Designing an antibody Fv against a RelE/StbE family toxin

The starting design is an antibody Fv, a paired heavy and light variable domain, set against a RelE/StbE family addiction module toxin from Desulfuromonadia. Every structure and binding outcome described here comes from computation, and nothing has been measured.

Target sequence: MRVEWTTGAQRNLDSIERYIARDNPTAAAKTVLKIVKRTFSQLSTQPSSGKPGRIDGTRELIFTEFPYIVIYTVRQDAVFILRVFHTSQCLENLPEQ

Starting design: VH: EVQLVQSGAEVKKPGASVKVSCKASGYISSLDFNYWVRQAPGQGLEWIGEIDLSNGEINFNEKFKSRATLTVDTSTSTAYLELSSLRSEDTAVYYCARSLLEYYWGQGTLVTVSS VL: DIQMTQSPSSLSASVGDRVTITCKASQNIINVLAWFQQKPGKAPKGLIRSASTLLSGVPSRFSGSGSGTDFTLTISSLQPEDFATYYCQQYIGVPNTFGQGTKVEIK

This is the structural model for those sequences.
């Protein structure tokens, strides 16, 4: 299945890289690359493998090796990557009222 | 400065195996990928597979998965590609490469498979 | 597999010319693309990573641009040592894949 990266997700990746690079440029490059490679590999072959997201109509891909969550949706013939958040800064931490 | 030095050329018969070594020297990042690419005479580049040096994780091109083995000896900073059940179409120059922020390539190892 | 298509397959140019080579991915690869130069009988040499980041020791006449599916390598003023074959590579997917190459020849 095709994987599409939204502008929002791309901006999240840029912010993640800049944040880590302040202390370790090599780790920054590696982390962002692993996020994108894992996301592409998992969701192109198994688009339903993420858990149901806290936001209606979304799913969440969670990584065991780094503290980031990929928020995505599956439509017709493609996976759309909507956001990439640090687990401590994720939108899903906001309470629903 | 990183240098990758590969083992010498090999001539093999169909059905045999080959093991190509790739020794890294200089400053070596444990965050890099080590990967292998081959190039048949007069042809383009074909990716074989990679090892993530930070955790030992391996990915293969499915074309090679049943016949290829990738290993790294961290004590000698040497990566290995073993390719079994060789065929004449496996005749190529085999390159090791190392990547993340920079790209380093070995000099290539010619493997000739002839009946 | 992600297909990488380079254009043109070959070109003839003179020293001092501006050369543009394009690479198109069959699906979105963000900026997870590298460019390489290869001379006959030699290993490839890295030029660009992440679509636009110049690697150490690469002359500033080389530049890369693009994101998503469409990418460009530009040589602003071709030099004698730049006559070679150029490849793009996506490294987001398994397998990684290369374009078929673009041979830059002397006119």
């Amino acid at each position: 299945m095709r994987v599409e990266w939204t502008t929002g997700a791309q901006r999240n990746l840029d912010s993640i890289e800049r944040y880590i690079a302040r202390d370790n440029p090599t780790a920054a490059a590696k982390t962002v690359l692993k996020i994108v490679k894992r996301t592409f590999s998992q969701l192109s072959t198994q688009p339903s493998s993420g858990k149901p997201g806290r936001i209606d109509g979304t799913r969440e891909l969670i990584f065991t090796e780094f503290p980031y969550i990929v928020i995505y949706t599956v439509r017709q013939d493609a996976v759309f990557i909507l956001r990439v958040f640090h687990t401590s800064q994720c939108l899903e931490n906001l309470p629903e009222q | 400065e990183v240098q990758l030095v590969q083992s010498g050329a090999e001539v093999k018969k169909p059905g045999a195996s080959v093991k190509v070594s790739c020794k890294a020297s200089g400053y070596i990042s444990s965050l890099d990928f080590n990967y292998w690419v081959r190039q048949a005479p007069g042809q383009g580049l074909e990716w074989i597979g990679e090892i993530d040096l930070s955790n030992g994780e391996i990915n293969f091109n499915e074309k090679f998965k049943s016949r290829a083995t990738l290993t790294v000896d961290t004590s000698t900073s040497t990566a290995y590609l073993e390719l079994s059940s060789l065929r004449s179409e496996d005749t190529a120059v085999y390159y090791c490469a190392r990547s993340l922020l920079e790209y380093y390539w070995g000099q290539g190892t010619l493997v000739t498979v002839s009946s | 597999d992600i297909q990488m298509t380079q254009s043109p397959s070959s070109l003839s140019a003179s020293v001092g010319d501006r050369v543009t080579i394009t690479c198109k991915a069959s699906q979105n690869i963000i900026n997870v693309l590298a460019w390489f130069q290869q001379k006959p009988g030699k290993a490839p040499k890295g030029l660009i990573r992440s679509a636009s980041t110049l690697l150490s020791g690469v002359p500033s006449r080389f530049s890369g641009s693009g994101s998503g599916t469409d990418f460009t390598l530009t040589i602003s003023s071709l030099q004698p040592e730049d006559f070679a074959t150029y490849y793009c590579q996506q490294y987001i997917g398994v397998p990684n894949t290369f374009g078929q190459g673009t041979k830059v020849e002397i006119k």

Binder residues carry the prefix H: or L: for the heavy or light chain, and residues without a prefix belong to the target. Numbering runs sequentially along each chain and follows no antibody scheme.

The Fv lies along a target helix. H:Leu31 and H:Leu101 meet one end, near Thr26, while H:Phe33, H:Leu100 and L:Tyr91 cover the middle, around Lys30 and Leu33. In CDR-H2, H:Glu50, H:Asp52 and H:Glu57 form salt bridges with the basic group of Lys30, Lys34, Lys37 and Arg38. The light chain covers Val36 and Phe40 and extends to Trp5 and Gln10. Each candidate is built on the best design so far and compared with it.

1. H:Leu100, in CDR-H3, packs against Lys30. What happens when H:L100A trims it to a methyl group? Prediction: affinity falls sharply, and the candidate has no reliable docked position. A lysine's long hydrocarbon stem offers a nonpolar surface, and alanine is probably too short to cover it.

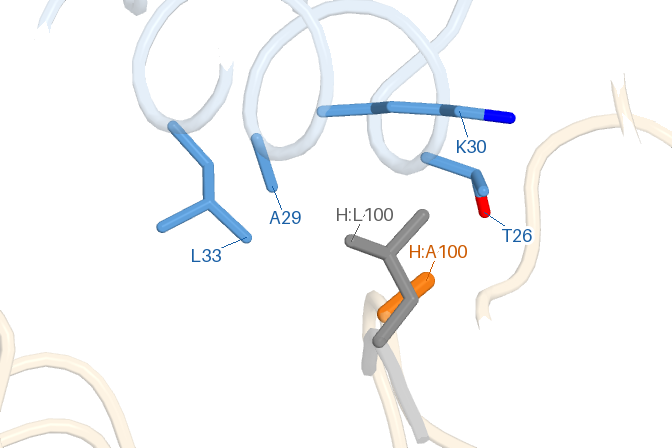
H:L100A beside Thr26, Ala29, Lys30 and Leu33, with the old side chain in gray, the new one in orange and target residues in blue. These views use one predicted model apiece and draw its polar contacts as dashes; the text counts only contacts that most of the models share.

2. Its neighbor H:Leu101 rests on Thr26. How does the isomer fare in H:L101I? Prediction: the candidate comes out behind. Isoleucine still lies against Thr26, so the contacts do not explain the loss. A branch next to the backbone may suit this loop less well.

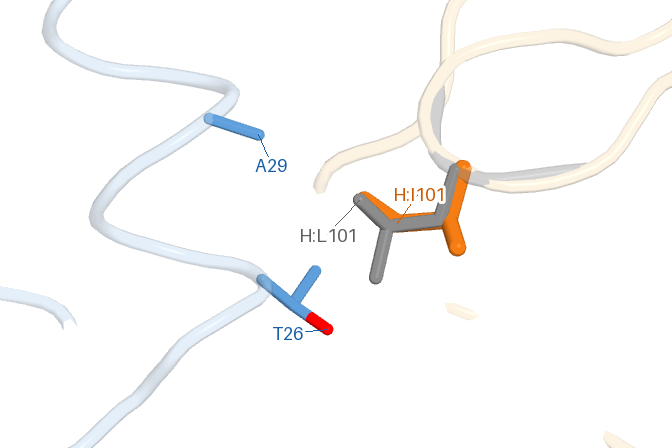
H:L101I with Thr26 and Ala29.

3. L:Tyr91, in CDR-L3, sits against Leu33. What does L:Y91L, which swaps the ring for an aliphatic side chain, do to this nonpolar contact? Prediction: the effect is strongly negative, and the complex no longer settles into a dependable arrangement. Hydrophobicity alone seems insufficient, and the size and flat shape of the ring may matter.

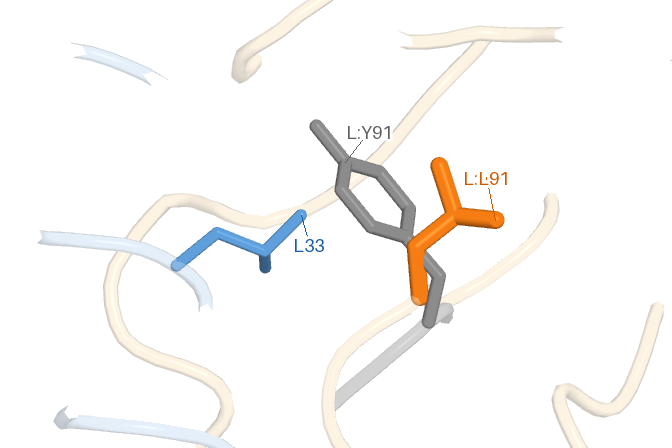
L:Y91L near Leu33, with the candidate overlaid on the earlier design's pose.

4. Back at H:Leu101 and its contact with Thr26, what follows from the aromatic substitution H:L101F? Prediction: affinity falls. The pose shifts, and the phenylalanine finds no lasting contact with the target. A rigid ring is probably awkward to fit at this end of the helix.

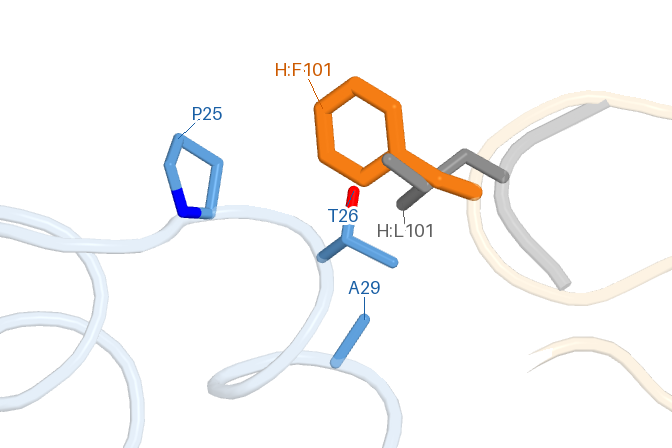
H:L101F with Pro25, Thr26 and Ala29.

5. H:Phe33 lies across Lys30, Leu33 and Lys37, H:Leu100 meets Lys30, and L:Gly93 only grazes Phe40. How do H:F33Q, H:L100Q and L:G93F fare together? Prediction: the candidate comes out far behind, with its placement on the target uncertain. Making two central nonpolar residues polar is a plausible cause, but the added ring could also interfere, and the three effects cannot be separated.

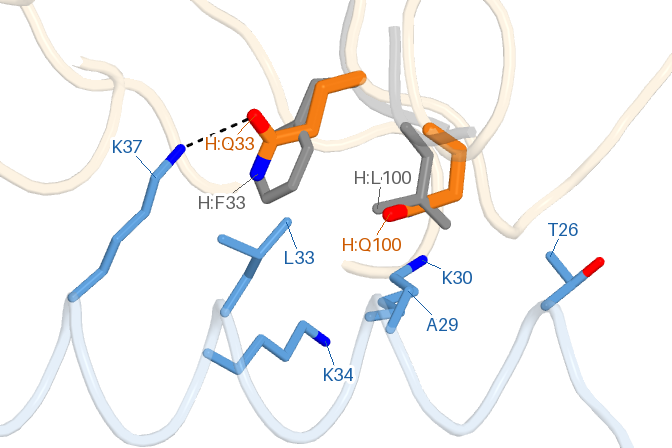
H:L100Q and H:F33Q among target residues including Lys30, Leu33, Lys34 and Lys37.

6. L:Gln27, in CDR-L1, leans on Phe40. What happens when L:Q27E keeps the shape and adds a negative charge? Prediction: the substitution is deleterious. The glutamate only brushes Arg2, Val3 and Phe40, although L:Asn28 gains packing against Glu4. With no salt bridge to Arg2, the new charge may be poorly accommodated near the nonpolar Phe40 and the acidic Glu4.

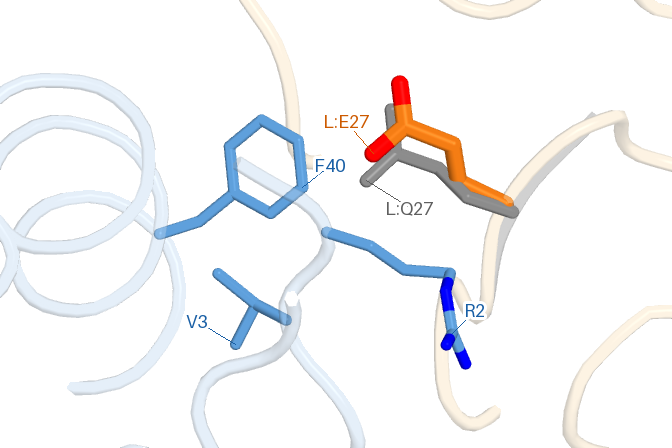
L:Q27E with Arg2, Val3 and Phe40.

7. H:Glu57 forms salt bridges with Lys34 and Arg38. What about the reverse exchange here, H:E57Q? Prediction: affinity drops steeply, and no trustworthy pose emerges. Glutamine is nearly the same size and can still form hydrogen bonds, so the negative charge is probably what this basic patch needs.

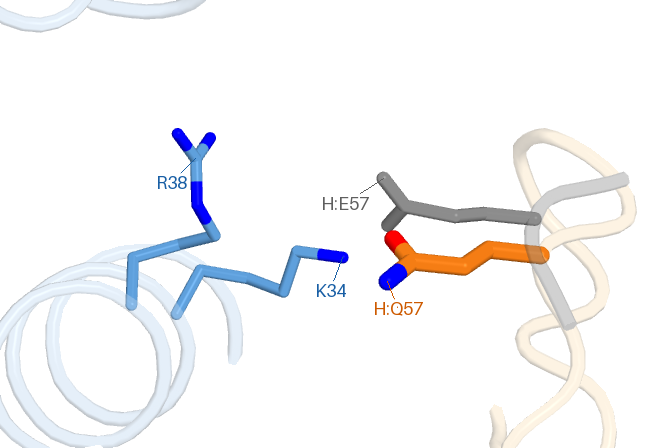
H:E57Q with Lys34 and Arg38.

8. H:Ser29 lies just within reach of Thr26, while L:Val94 and L:Asn96 have no consistent target partner. What comes of combining H:S29D, L:V94F and L:N96H? Prediction: affinity rises, and this candidate becomes the best design so far. H:Asp29 packs against Thr26 and hydrogen bonds to it, L:Phe94 lies on Lys37, and L:His96 hydrogen bonds to that same lysine. A ring against the stem and a polar partner for the tip would suit a lysine well, but no single substitution can be credited. All three are carried forward.

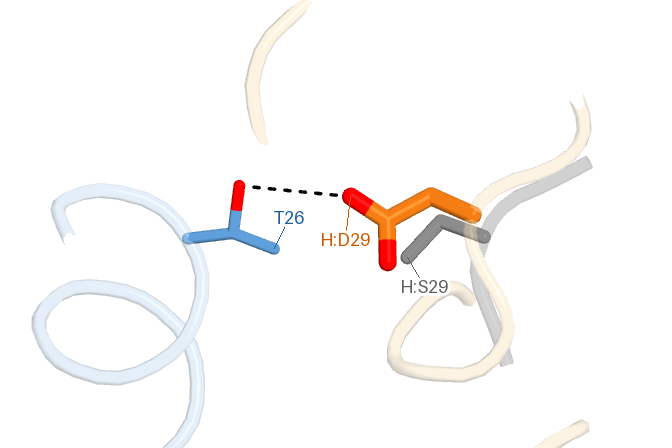
H:S29D beside Thr26.

9. H:Asp29 now engages Thr26, H:Asp52 pairs with Lys30 and Lys34, and L:Tyr91 covers Leu33. What is the joint effect of H:D29I, H:D52E and L:Y91V? Prediction: it is strongly negative. The Fv adopts a different pose, in which H:Glu52 forms a salt bridge with Arg83, L:Val91 meets Thr7, and H:Ile29 skims Thr73 and Leu82. Losing the tyrosine may contribute, as with L:Y91L, though the other substitutions could too. New contacts on another surface need not make a better design.

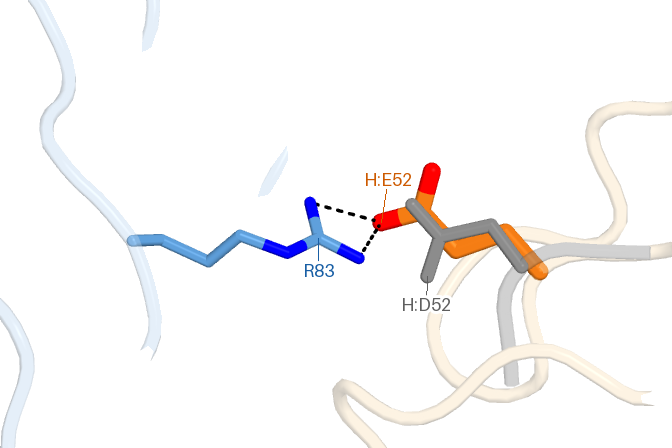
H:D52E and Arg83, with the two designs superimposed.

10. H:Leu31, in CDR-H1, packs on Thr26 and Ala27 and makes a backbone hydrogen bond to Lys30. How does the much larger side chain of H:L31W fare? Prediction: the candidate comes out behind. Tryptophan keeps those contacts and adds packing on Lys30, but H:Asp29 loses its hold on Thr26 and H:Leu100 loses a contact with Ala29. The bulky ring seems to gain surface at its neighbors' expense.

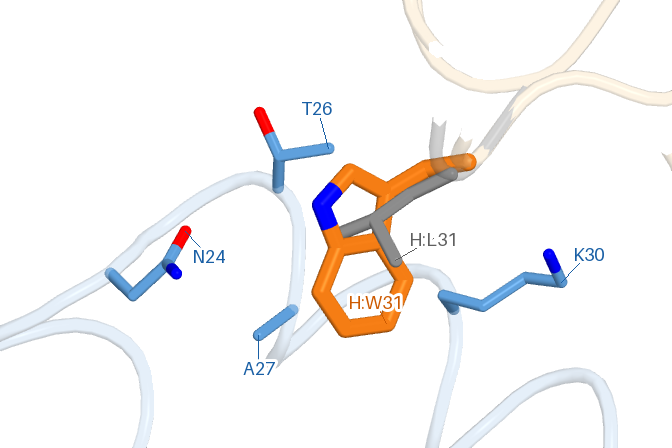
H:L31W with Asn24, Thr26, Ala27 and Lys30.

11. Alongside H:Leu31 and its contacts with Thr26, Ala27 and Lys30, consider L:Asn28, which now hydrogen bonds to Glu4, and L:Ile92, which covers Val36 and Phe40. What do H:L31I, L:N28S and L:I92T do together? Prediction: affinity falls a long way, and the docking becomes unreliable. Both ends of the interface change at once, so the cause is unresolved. One possibility is that the smaller, more polar threonine covers the hydrophobic patch poorly.

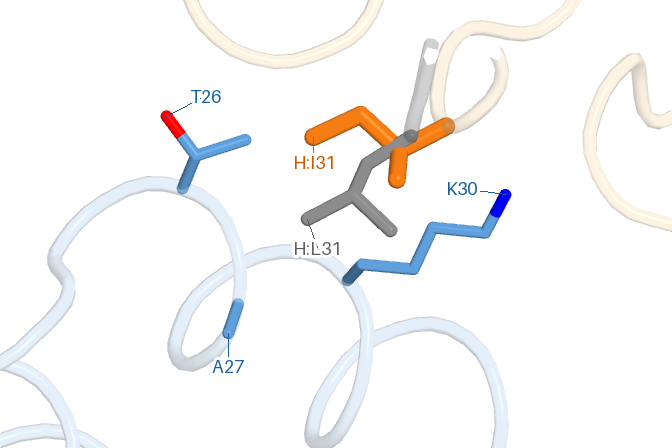
H:L31I with Thr26, Ala27 and Lys30.

12. L:Gln27 still rests on Phe40. What happens when L:Q27A removes most of its side chain? Prediction: the substitution is about neutral, and it is not kept. Alanine makes no regular contact with the target, so the glutamine's packing appears dispensable. This suggests that the earlier glutamate was penalized for its charge more than for lost contact.

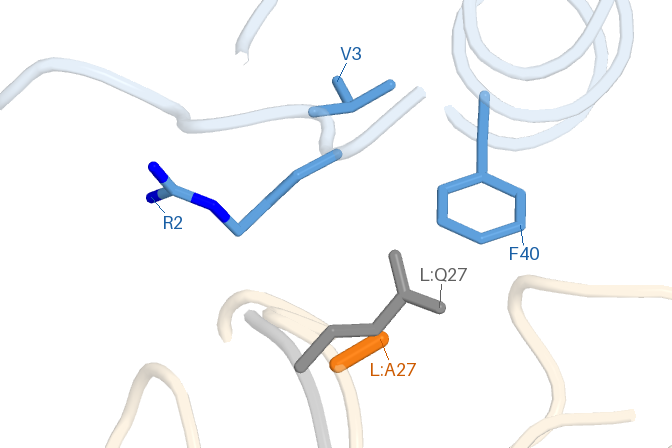
L:Q27A with Arg2, Val3 and Phe40.

13. In the best design so far, H:Leu101 touches Thr26 and Ala29. Where does H:L101M lead? Prediction: the effect is positive, and methionine is carried forward. It packs on Pro25 and Thr26, and L:Gln27 picks up Arg2, although H:Asp29 gives up its hydrogen bond and packing with Thr26. An unbranched, flexible side chain can probably follow the end of the helix in a way that leucine, isoleucine and phenylalanine cannot.

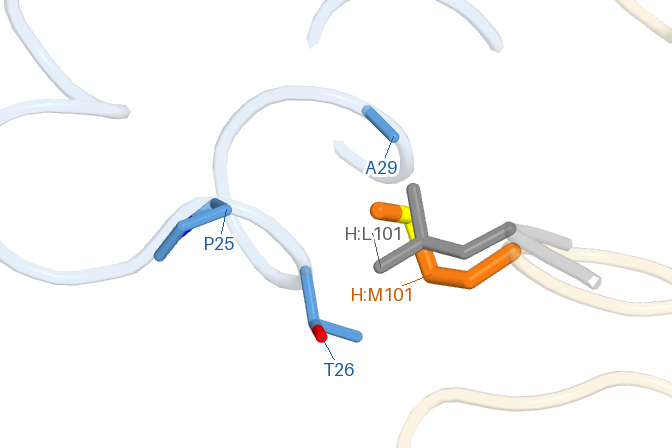
H:L101M with Pro25, Thr26 and Ala29.

14. H:Asp29 is now only in glancing contact with Thr26. What does H:D29T change? Prediction: affinity stays about level, and aspartate remains in place. Threonine has no stable target contact, and the hydrogen bond from L:His96 to Lys37 also disappears. Neither the aspartate nor that bond seems essential at this stage.

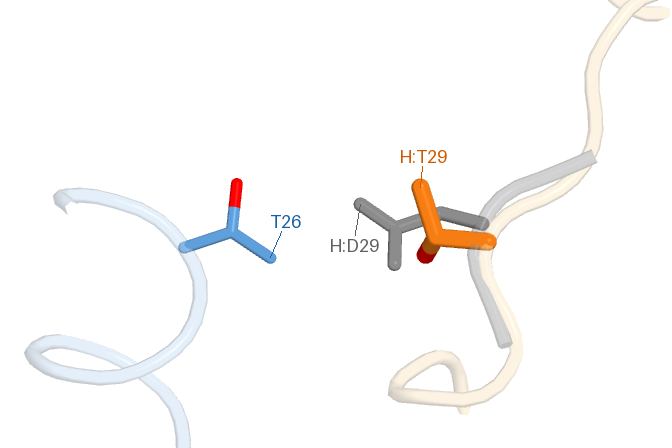
H:D29T beside Thr26.

15. H:Glu57 currently forms a salt bridge with Lys34. An aromatic ring can also interact with a positive charge, so how does H:E57Y fare? Prediction: the candidate comes out behind. The tyrosine makes no sustained contact with the target. Together with the glutamine result, this points to a need for an acidic side chain here.

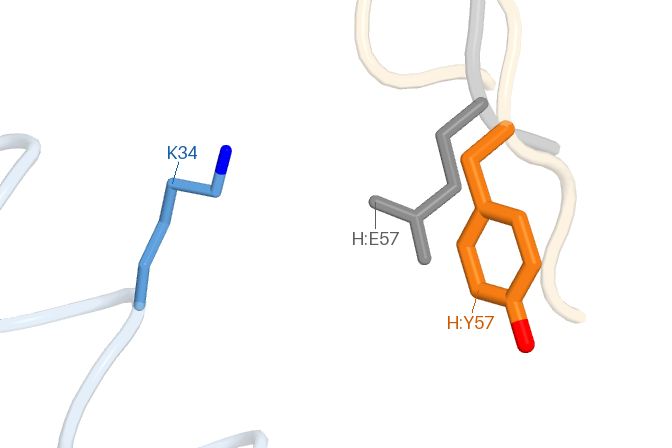
H:E57Y beside Lys34.

16. Nearby in CDR-H2, H:Asn55 just grazes Lys34. What is the effect of turning its amide into an acid with H:N55D? Prediction: the substitution is beneficial and joins the best design so far. H:Asp55 forms salt bridges with Lys34 and Arg38. H:Phe33 also gains Lys34 and L:Phe94 gains Ser41, while H:Leu100 loses Ala29. The likely advantage is a complementary charge placed beside two basic residues with almost no change in shape.

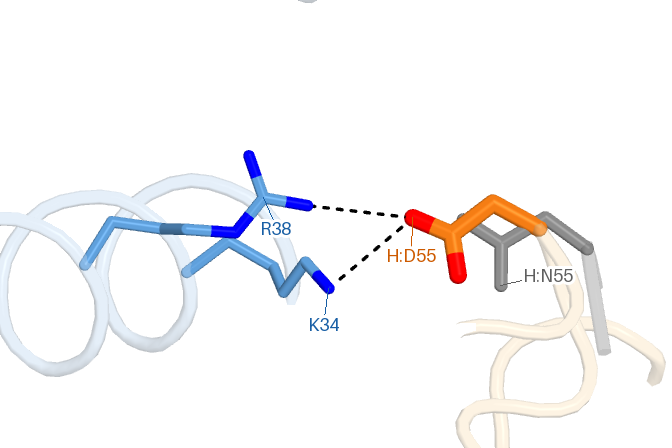
H:N55D with Lys34 and Arg38.

17. L:Asn28 now lightly touches Val3, Glu4, Trp5 and Phe40, L:Tyr91 packs on Leu33, and L:Ile92 covers Trp5, Val36 and Phe40. How do L:N28T, L:Y91H and L:I92T fare as a set? Prediction: affinity falls. All three new side chains make only faint contacts, and packing is lost between L:Ile2 and Phe40, H:Leu31 and Ala27, and H:Phe33 and Lys34. Gains elsewhere, including a hydrogen bond from L:Gln27 to the Val3 backbone, do not compensate. Thinner coverage of the hydrophobic patch is the likely reason, though no one substitution is isolated.

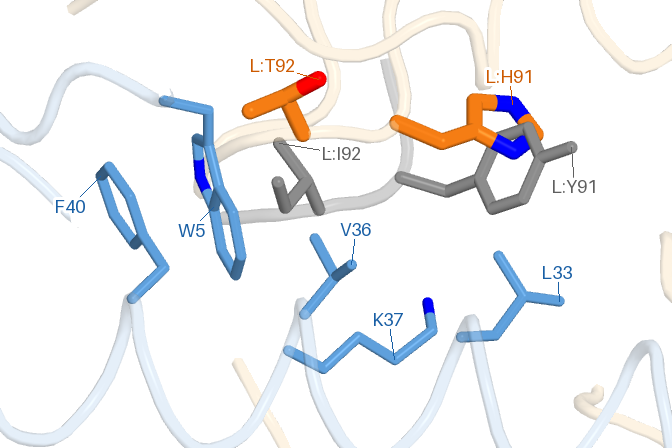
L:I92T and L:Y91H with Trp5, Leu33, Val36, Lys37 and Phe40.

18. H:Asp55 pairs with Lys34 and Arg38. What happens when H:D55W offers them a broad aromatic face? Prediction: the effect is strongly negative. Tryptophan finds no steady partner, and the contacts of H:Phe33 with Lys34 and L:Phe94 with Ser41 vanish, although H:Leu100 regains Ala29. Losing the salt bridges probably explains part of the drop, and the ring's bulk may add to it.

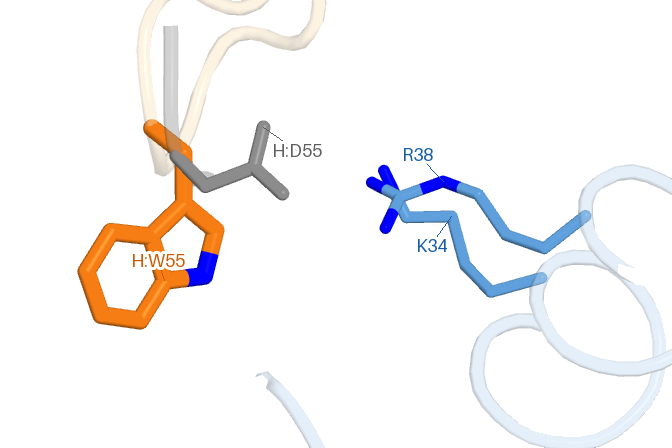
H:D55W with Lys34 and Arg38.

The best design overall is candidate 16, which carries H:S29D, H:N55D, H:L101M, L:V94F and L:N96H. It comes out far ahead of the starting design in the prediction, and its interface is modelled with confidence.

Final design: VH: EVQLVQSGAEVKKPGASVKVSCKASGYIDSLDFNYWVRQAPGQGLEWIGEIDLSDGEINFNEKFKSRATLTVDTSTSTAYLELSSLRSEDTAVYYCARSLMEYYWGQGTLVTVSS VL: DIQMTQSPSSLSASVGDRVTITCKASQNIINVLAWFQQKPGKAPKGLIRSASTLLSGVPSRFSGSGSGTDFTLTISSLQPEDFATYYCQQYIGFPHTFGQGTKVEIK

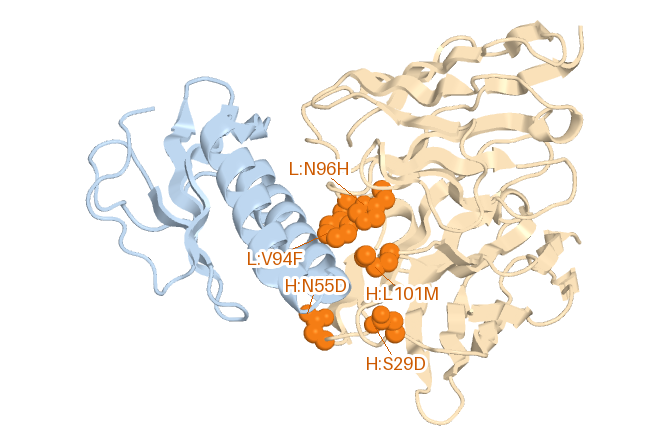
The whole final complex, with the target in pale blue, the binder in pale orange and the side chains that differ from the start as orange spheres.

The predictions favor a binder that meets the basic side of the helix with acids. H:Asp52, H:Asp55 and H:Glu57 share Lys30, Lys34 and Arg38, with the clearest evidence at H:55 and H:57, where aromatic and amide side chains both do worse. H:Glu50 pairs with Lys37 but is never varied, and L:Phe94 and L:His96 meet the same lysine, with their separate contributions unknown.

Beside these charges, the predictions favor well-fitted nonpolar side chains: leucine at H:100 against Lys30, tyrosine at L:91 against Leu33, leucine at H:31 near Thr26 and Ala27, and flexible methionine at H:101 against Pro25 and Thr26. H:Phe33 on the middle of the helix and L:Ile92 over Trp5, Val36 and Phe40 also look worth keeping, although they change only in combinations. The edge positions L:27 and H:29 tolerate alanine and threonine, respectively. The changes to avoid, by these predictions, are neutralizing the CDR-H2 acids, shrinking the central nonpolar residues or making them polar, putting bulky rings at H:31, H:55 or H:101, and adding a negative charge at L:27.